Researcher: The target is a DUF4279 domain-containing protein from Methylobacteriaceae.

Target sequence: MERDRTRISLRIRHPSRTAAELCGALPFAPGRTWDVGAPRTDPRGTPRPGRYGESYATFPLSEGAGPPAEAVAATAERVAPYGERFLAWRAEGGTVEFFVGWFMEGGNAGDEFGPELLSRLGALGIGLSLDIYSGADA

Starting minibinder: MSFEELAYEALDDPEALKEMKKLYKKASPKERKRMIRQIQYLIYDLTENYPEENGELAHKIVKTYIKVLKEN

Modeller: All structures and outcomes here are computed predictions, plausible but unconfirmed by measurement.

Researcher: What happens on changing the binder's glutamine 40 to methionine and tyrosine 44 to leucine, both in helix 3?

Modeller: Predicted binding is reduced. Met40 still lies against target Phe103 and Tyr133 but loses glutamine's hydrogen bond to the Ser134 backbone. Leu44 stays among target Arg7, Phe99, Gly101 and Phe103, without tyrosine's ring or its bond to the Phe99 backbone. Either replacement could be responsible.

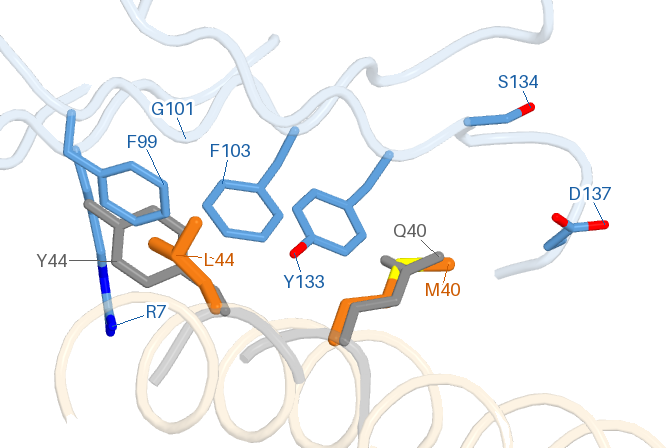
Glutamine 40 to methionine and tyrosine 44 to leucine, old side chains gray and new orange, with target residues including Phe99, Phe103 and Ser134 in blue. Dashes in these pictures mark polar contacts in a single prediction; the text goes by what most predictions agree on, which may be fewer bonds.

Researcher: And aspartate 12 to lysine, in helix 1, with tyrosine 44 to phenylalanine?

Modeller: The calculation shows no clear preference. Lys12 touches target Arg44 but cannot keep aspartate's salt bridge to it. Phe44 preserves the ring's packing while giving up the hydrogen bond to target Phe99.

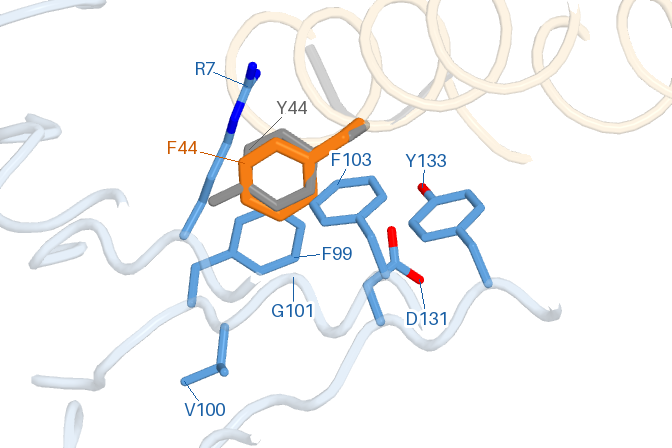
Tyrosine 44 to phenylalanine, with target Arg7, Phe99 and Phe103.

Researcher: What about tyrosine 44 to phenylalanine alone?

Modeller: Predicted binding is essentially unchanged, so the starting design remains the incumbent. The bond to target Phe99 disappears, while the ring keeps its neighbours and adds target Val100 and Asp131. This suggests the hydroxyl is dispensable.

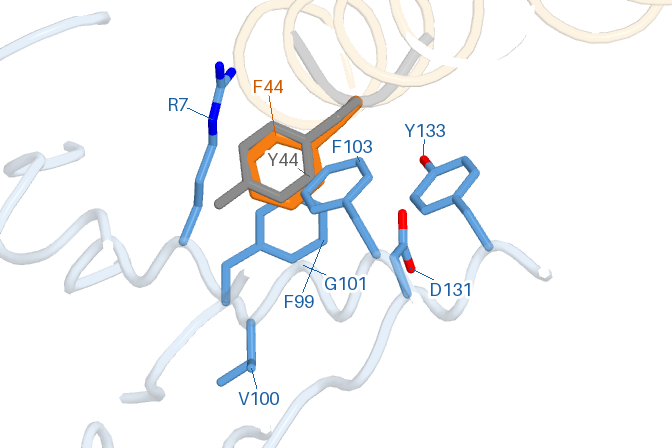
Tyrosine 44 to phenylalanine, with target Phe99, Val100 and Asp131.

Researcher: How do isoleucine 43 to glycine and threonine 47 to arginine fare in helix 3?

Modeller: This design is favored and becomes the incumbent. Arg47 keeps threonine's contact with target Phe99, adding a salt bridge to Asp131 and a backbone hydrogen bond to Arg11. Gly43 gives up most of isoleucine's contact with target Tyr133, while binder His59 now reaches that tyrosine and Asp131. Removing bulk may let the binder settle closer, though neither replacement is isolated.

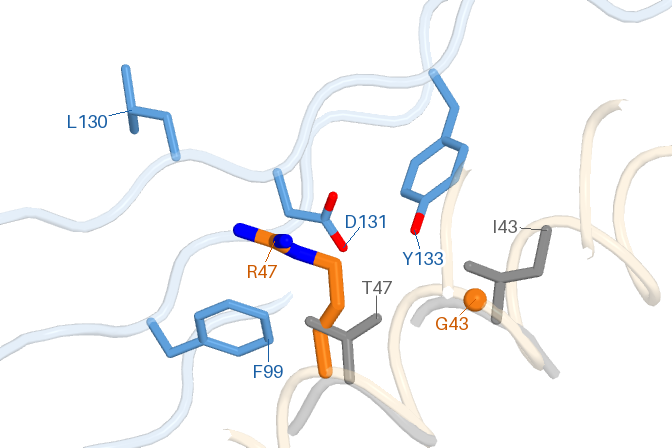
Isoleucine 43 to glycine and threonine 47 to arginine, with target Phe99, Asp131 and Tyr133.

Researcher: What of aspartate 45 to tryptophan in helix 3, with glutamate 52 to aspartate in helix 4?

Modeller: Predicted binding is improved, and both are carried forward. Asp45 only grazed target Arg7, and Trp45 only grazes target Pro43. Asp52 loses glutamate's salt bridge to target Arg40 and contact with Tyr52, but escapes the like charge of Glu54. Binder Tyr8 gains a hydrogen bond to the Pro43 backbone. These mixed changes offer no clear explanation.

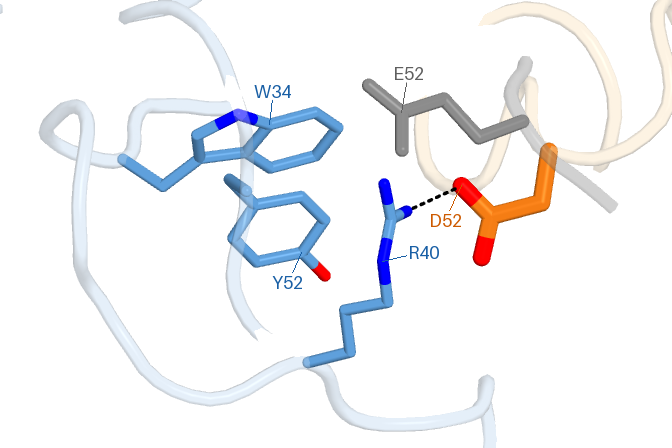
Glutamate 52 to aspartate, with target Trp34, Arg40 and Tyr52.

Researcher: And tyrosine 44 to phenylalanine with arginine 47 to leucine?

Modeller: The calculation rates this level with the incumbent, which stays. Phe44 again lacks the hydroxyl's bond. Leu47 loses the salt bridge but still contacts target Phe99 and Asp131, and its backbone still bonds to Arg11. A positive charge here therefore seems optional.

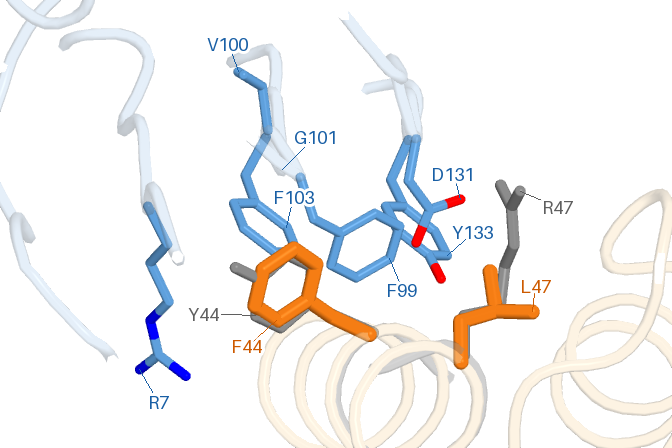
Tyrosine 44 to phenylalanine and arginine 47 to leucine, with target Phe99 and Asp131.

Researcher: What does tyrosine 44 to phenylalanine do alone in this incumbent?

Modeller: It leaves predicted binding about the same. The ring loses its hydrogen bond but still sits against target Arg7, Phe99, Gly101 and Phe103, which apparently suffices. Tyr44 is retained.

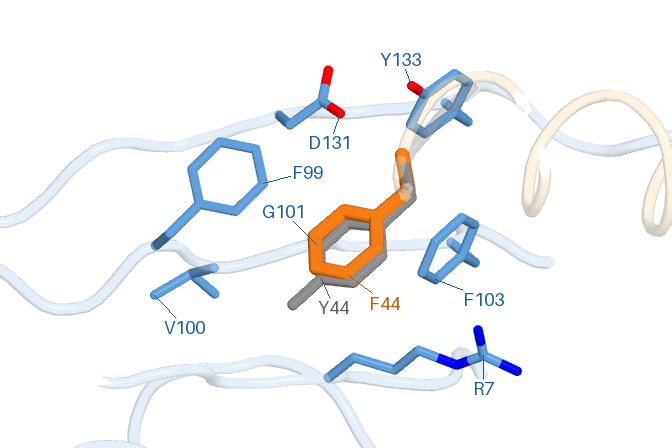
Tyrosine 44 to phenylalanine, with target Arg7, Gly101 and Phe103.

Researcher: How about glutamate 48 to arginine, in helix 3?

Modeller: It is neither favored nor disfavored, and Glu48 stays. Despite the reversed charge, arginine likewise hydrogen-bonds to target Ser9 and lies against Thr58 and Phe99. Length and a polar tip may matter more than charge.

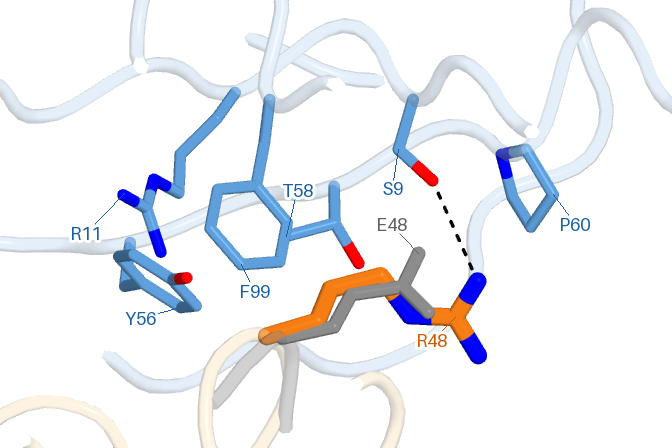
Glutamate 48 to arginine, with target Ser9, Thr58 and Phe99.

Researcher: And proline 51 to glutamate, at the start of helix 4?

Modeller: Predicted binding holds steady, so Pro51 remains. Proline rests on target Trp34 and Tyr56, whereas glutamate touches Trp34 and Tyr52 and forms a salt bridge with Arg40. Binder Tyr8 and Glu9 lose contacts with the target's Pro43 and Arg44 loop, possibly offsetting that gain.

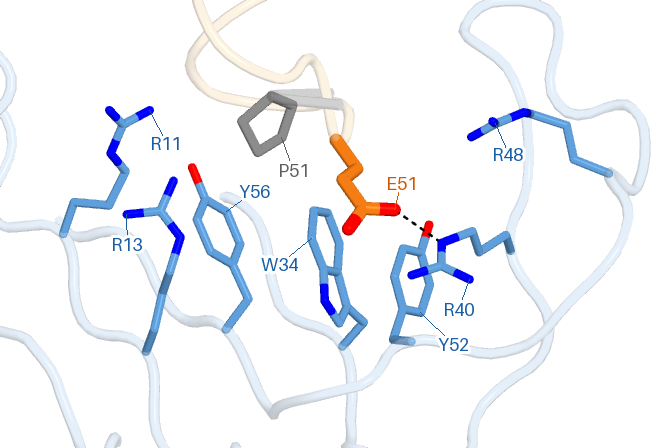
Proline 51 to glutamate, with target Trp34, Arg40 and Tyr56.

Researcher: What follows from tyrosine 44 to valine with histidine 59 to isoleucine, the latter in helix 4?

Modeller: The calculation strongly disfavors the pair. The short Val44 touches target Phe99, Phe103 and Tyr133, but no longer reaches Arg7 or Gly101 and loses the hydrogen bonds to Phe99 and Tyr133. Neither residue at binder position 59 makes lasting contact in this comparison. An underfilled site around Val44 is the likelier cause, although Ile59 may contribute.

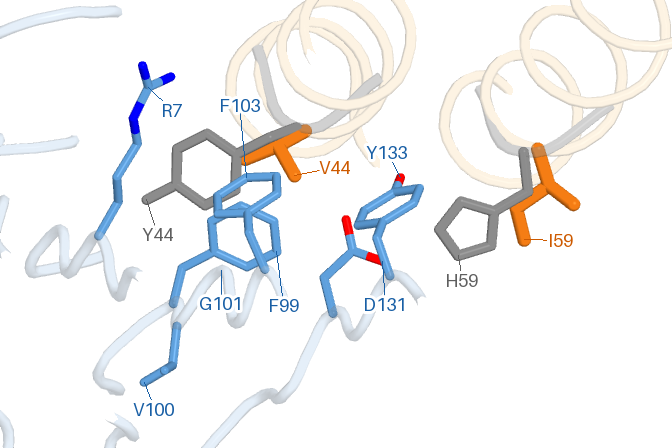
Tyrosine 44 to valine and histidine 59 to isoleucine, with target Arg7, Phe99 and Tyr133.

Researcher: And glutamate 48 to serine with lysine 70 to tryptophan, near the end of helix 4?

Modeller: Predicted binding is greatly reduced. Ser48 hydrogen-bonds to target Thr58 instead of Ser9, and Trp70 loses lysine's bond to the target Asp137 backbone without finding a new partner. Binder Asn49 also loses its backbone bond to target Arg32. Losing either long polar side chain could account for the drop.

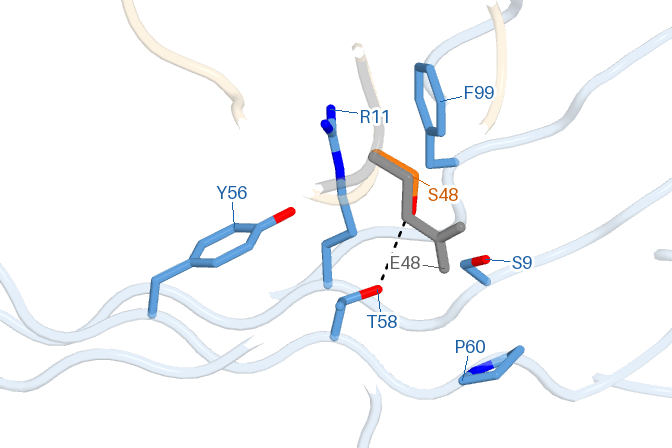
Glutamate 48 to serine, with target Ser9, Thr58 and Phe99.

Researcher: What about glutamine 40 to valine with proline 51 to glutamate?

Modeller: This design is disfavored. Val40 keeps contact with target Phe103 and Tyr133, but its side chain cannot hydrogen-bond to Ser134. Glu51 again pairs with target Arg40. Since that replacement was neutral alone, the missing bond at position 40 is the probable cost.

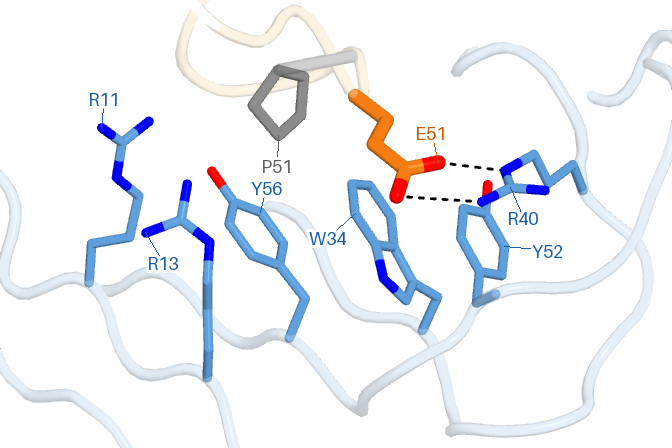
Proline 51 to glutamate, with target Trp34, Arg40 and Tyr52.

Researcher: How does arginine 37 to phenylalanine, in helix 3, fare with tyrosine 44 to phenylalanine?

Modeller: Predicted binding hardly moves, and neither is kept. Phe37 loses arginine's hydrogen bond to the target Met104 backbone, but stays on Phe103 and adds Arg5. Phe44 occupies the usual ring site. Packing may be enough at both positions.

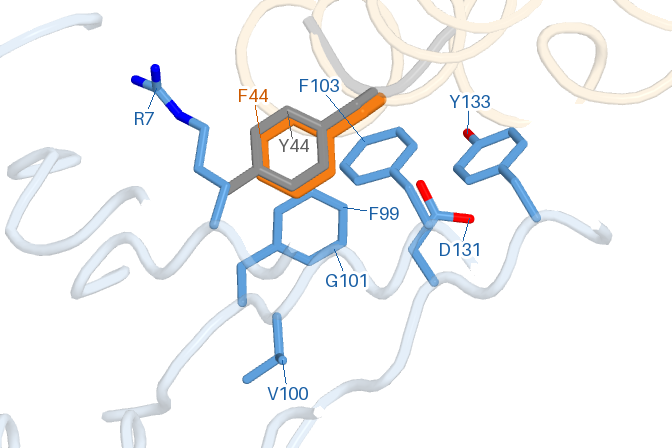
Tyrosine 44 to phenylalanine, with target Phe99, Phe103 and Tyr133.

Researcher: And arginine 37 to leucine with glutamine 40 to lysine?

Modeller: The calculation finds little difference, so the incumbent stands. Leu37 keeps only the contact with target Phe103. Lys40 preserves glutamine's packing and its bond to target Ser134, and adds a salt bridge to Asp137, while binder helix 1 loses some contacts. Set beside methionine and valine, this suggests position 40 needs a hydrogen-bond donor.

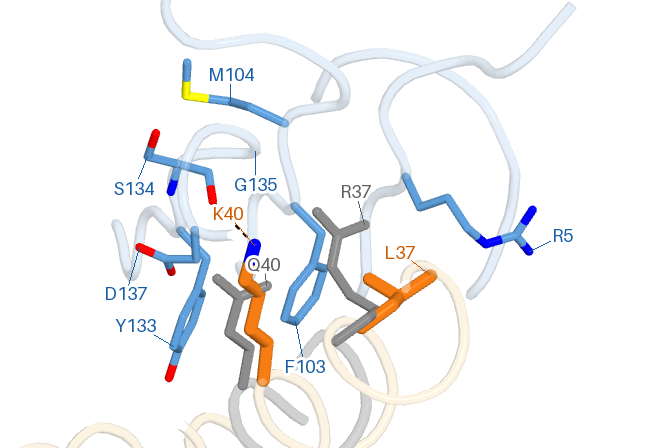
Arginine 37 to leucine and glutamine 40 to lysine, with target Phe103, Ser134 and Asp137.

Researcher: What does aspartate 12 to glutamine do?

Modeller: Predicted binding is much as before, and Asp12 stays. Glutamine still touches target Arg44, trading the salt bridge for a hydrogen bond to the Pro43 backbone, while binder Tyr8 and Glu9 lose contacts there. This target loop seems to accept several arrangements.

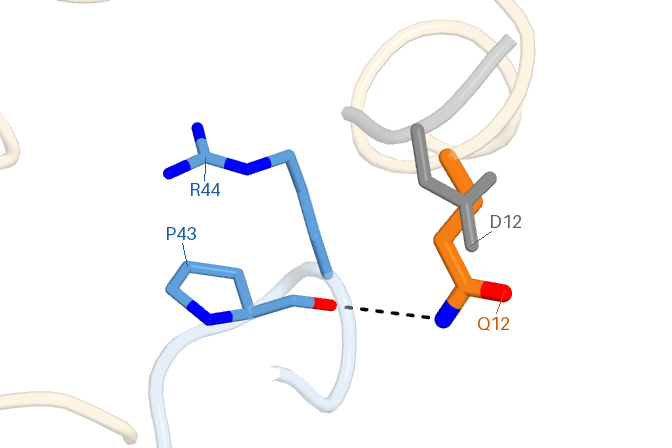
Aspartate 12 to glutamine, with target Pro43 and Arg44 and the old binder overlaid on the new pose.

Researcher: And asparagine 54 to tyrosine, in helix 4?

Modeller: The calculation favors it, making this the incumbent. Asparagine had no lasting target contact, whereas tyrosine lies against target Pro43. Binder Tyr8 and Trp45 also close onto that proline as Leu46 leaves it. Aromatic faces suit proline's ring, so this cluster plausibly explains the gain.

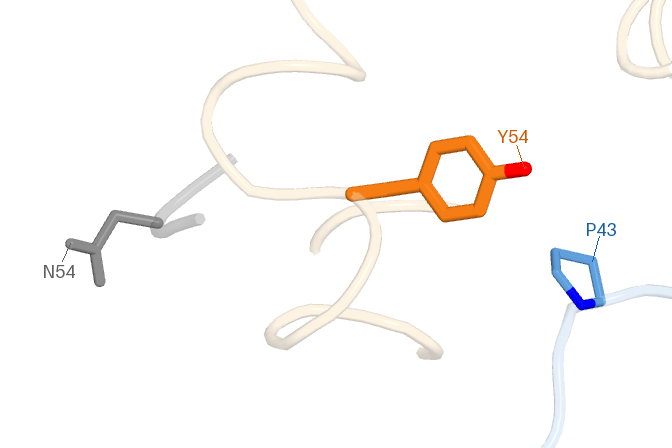
Asparagine 54 to tyrosine, with target Pro43 and the old binder overlaid on the new pose.

Researcher: What about glycine 43 to lysine?

Modeller: Predicted binding is reduced. Lysine presses against target Tyr133, which glycine only brushed. Meanwhile binder Lys33 and Ile36 lose target Ala136, and binder Gln40 loses target Phe103. A bulky side chain here may push helix 3 away.

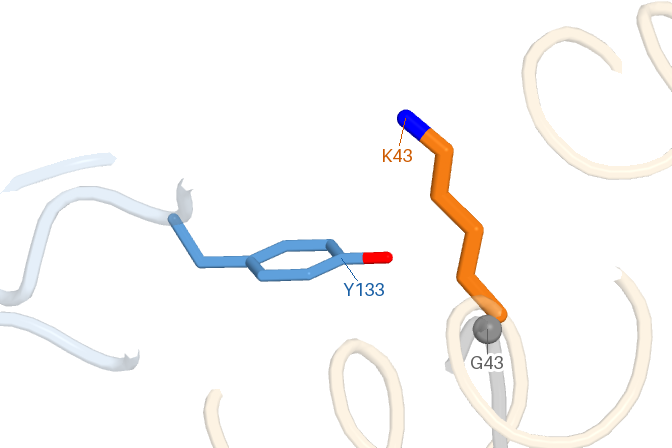
Glycine 43 to lysine, with target Tyr133.

Researcher: Which design is best overall?

Modeller: The one carrying Gly43, Trp45, Arg47, Asp52 and Tyr54, whose predicted binding is greatly improved over the start.

Its sequence is: MSFEELAYEALDDPEALKEMKKLYKKASPKERKRMIRQIQYLGYWLRENYPDEYGELAHKIVKTYIKVLKEN

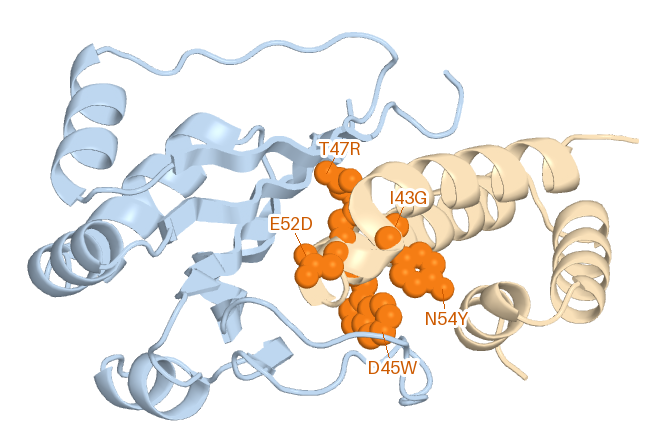
The final complex, target pale blue and binder pale orange, with side chains that differ from the start as orange spheres.

Researcher: What does this target want from a binder?

Modeller: The predictions favor helix 3 lying closely across target Phe99, Phe103 and Tyr133. On the binder, that means an aromatic ring at 44, a long hydrogen-bond donor at 40 for target Ser134, and probably a long polar residue at 48 for target Ser9. Glycine suits position 43, and arginine or leucine serves at 47. They also favor aromatic residues around target Pro43, most clearly binder Tyr54. Binder positions 12, 37 and 51 tolerate the replacements tried.

The calculation argues against bulk at 43, nonpolar residues at 40, aliphatic residues at 44, and a short residue at 48 combined with tryptophan at 70. Apart from lysine at 43, those warnings rest on paired replacements, so the share of each is uncertain.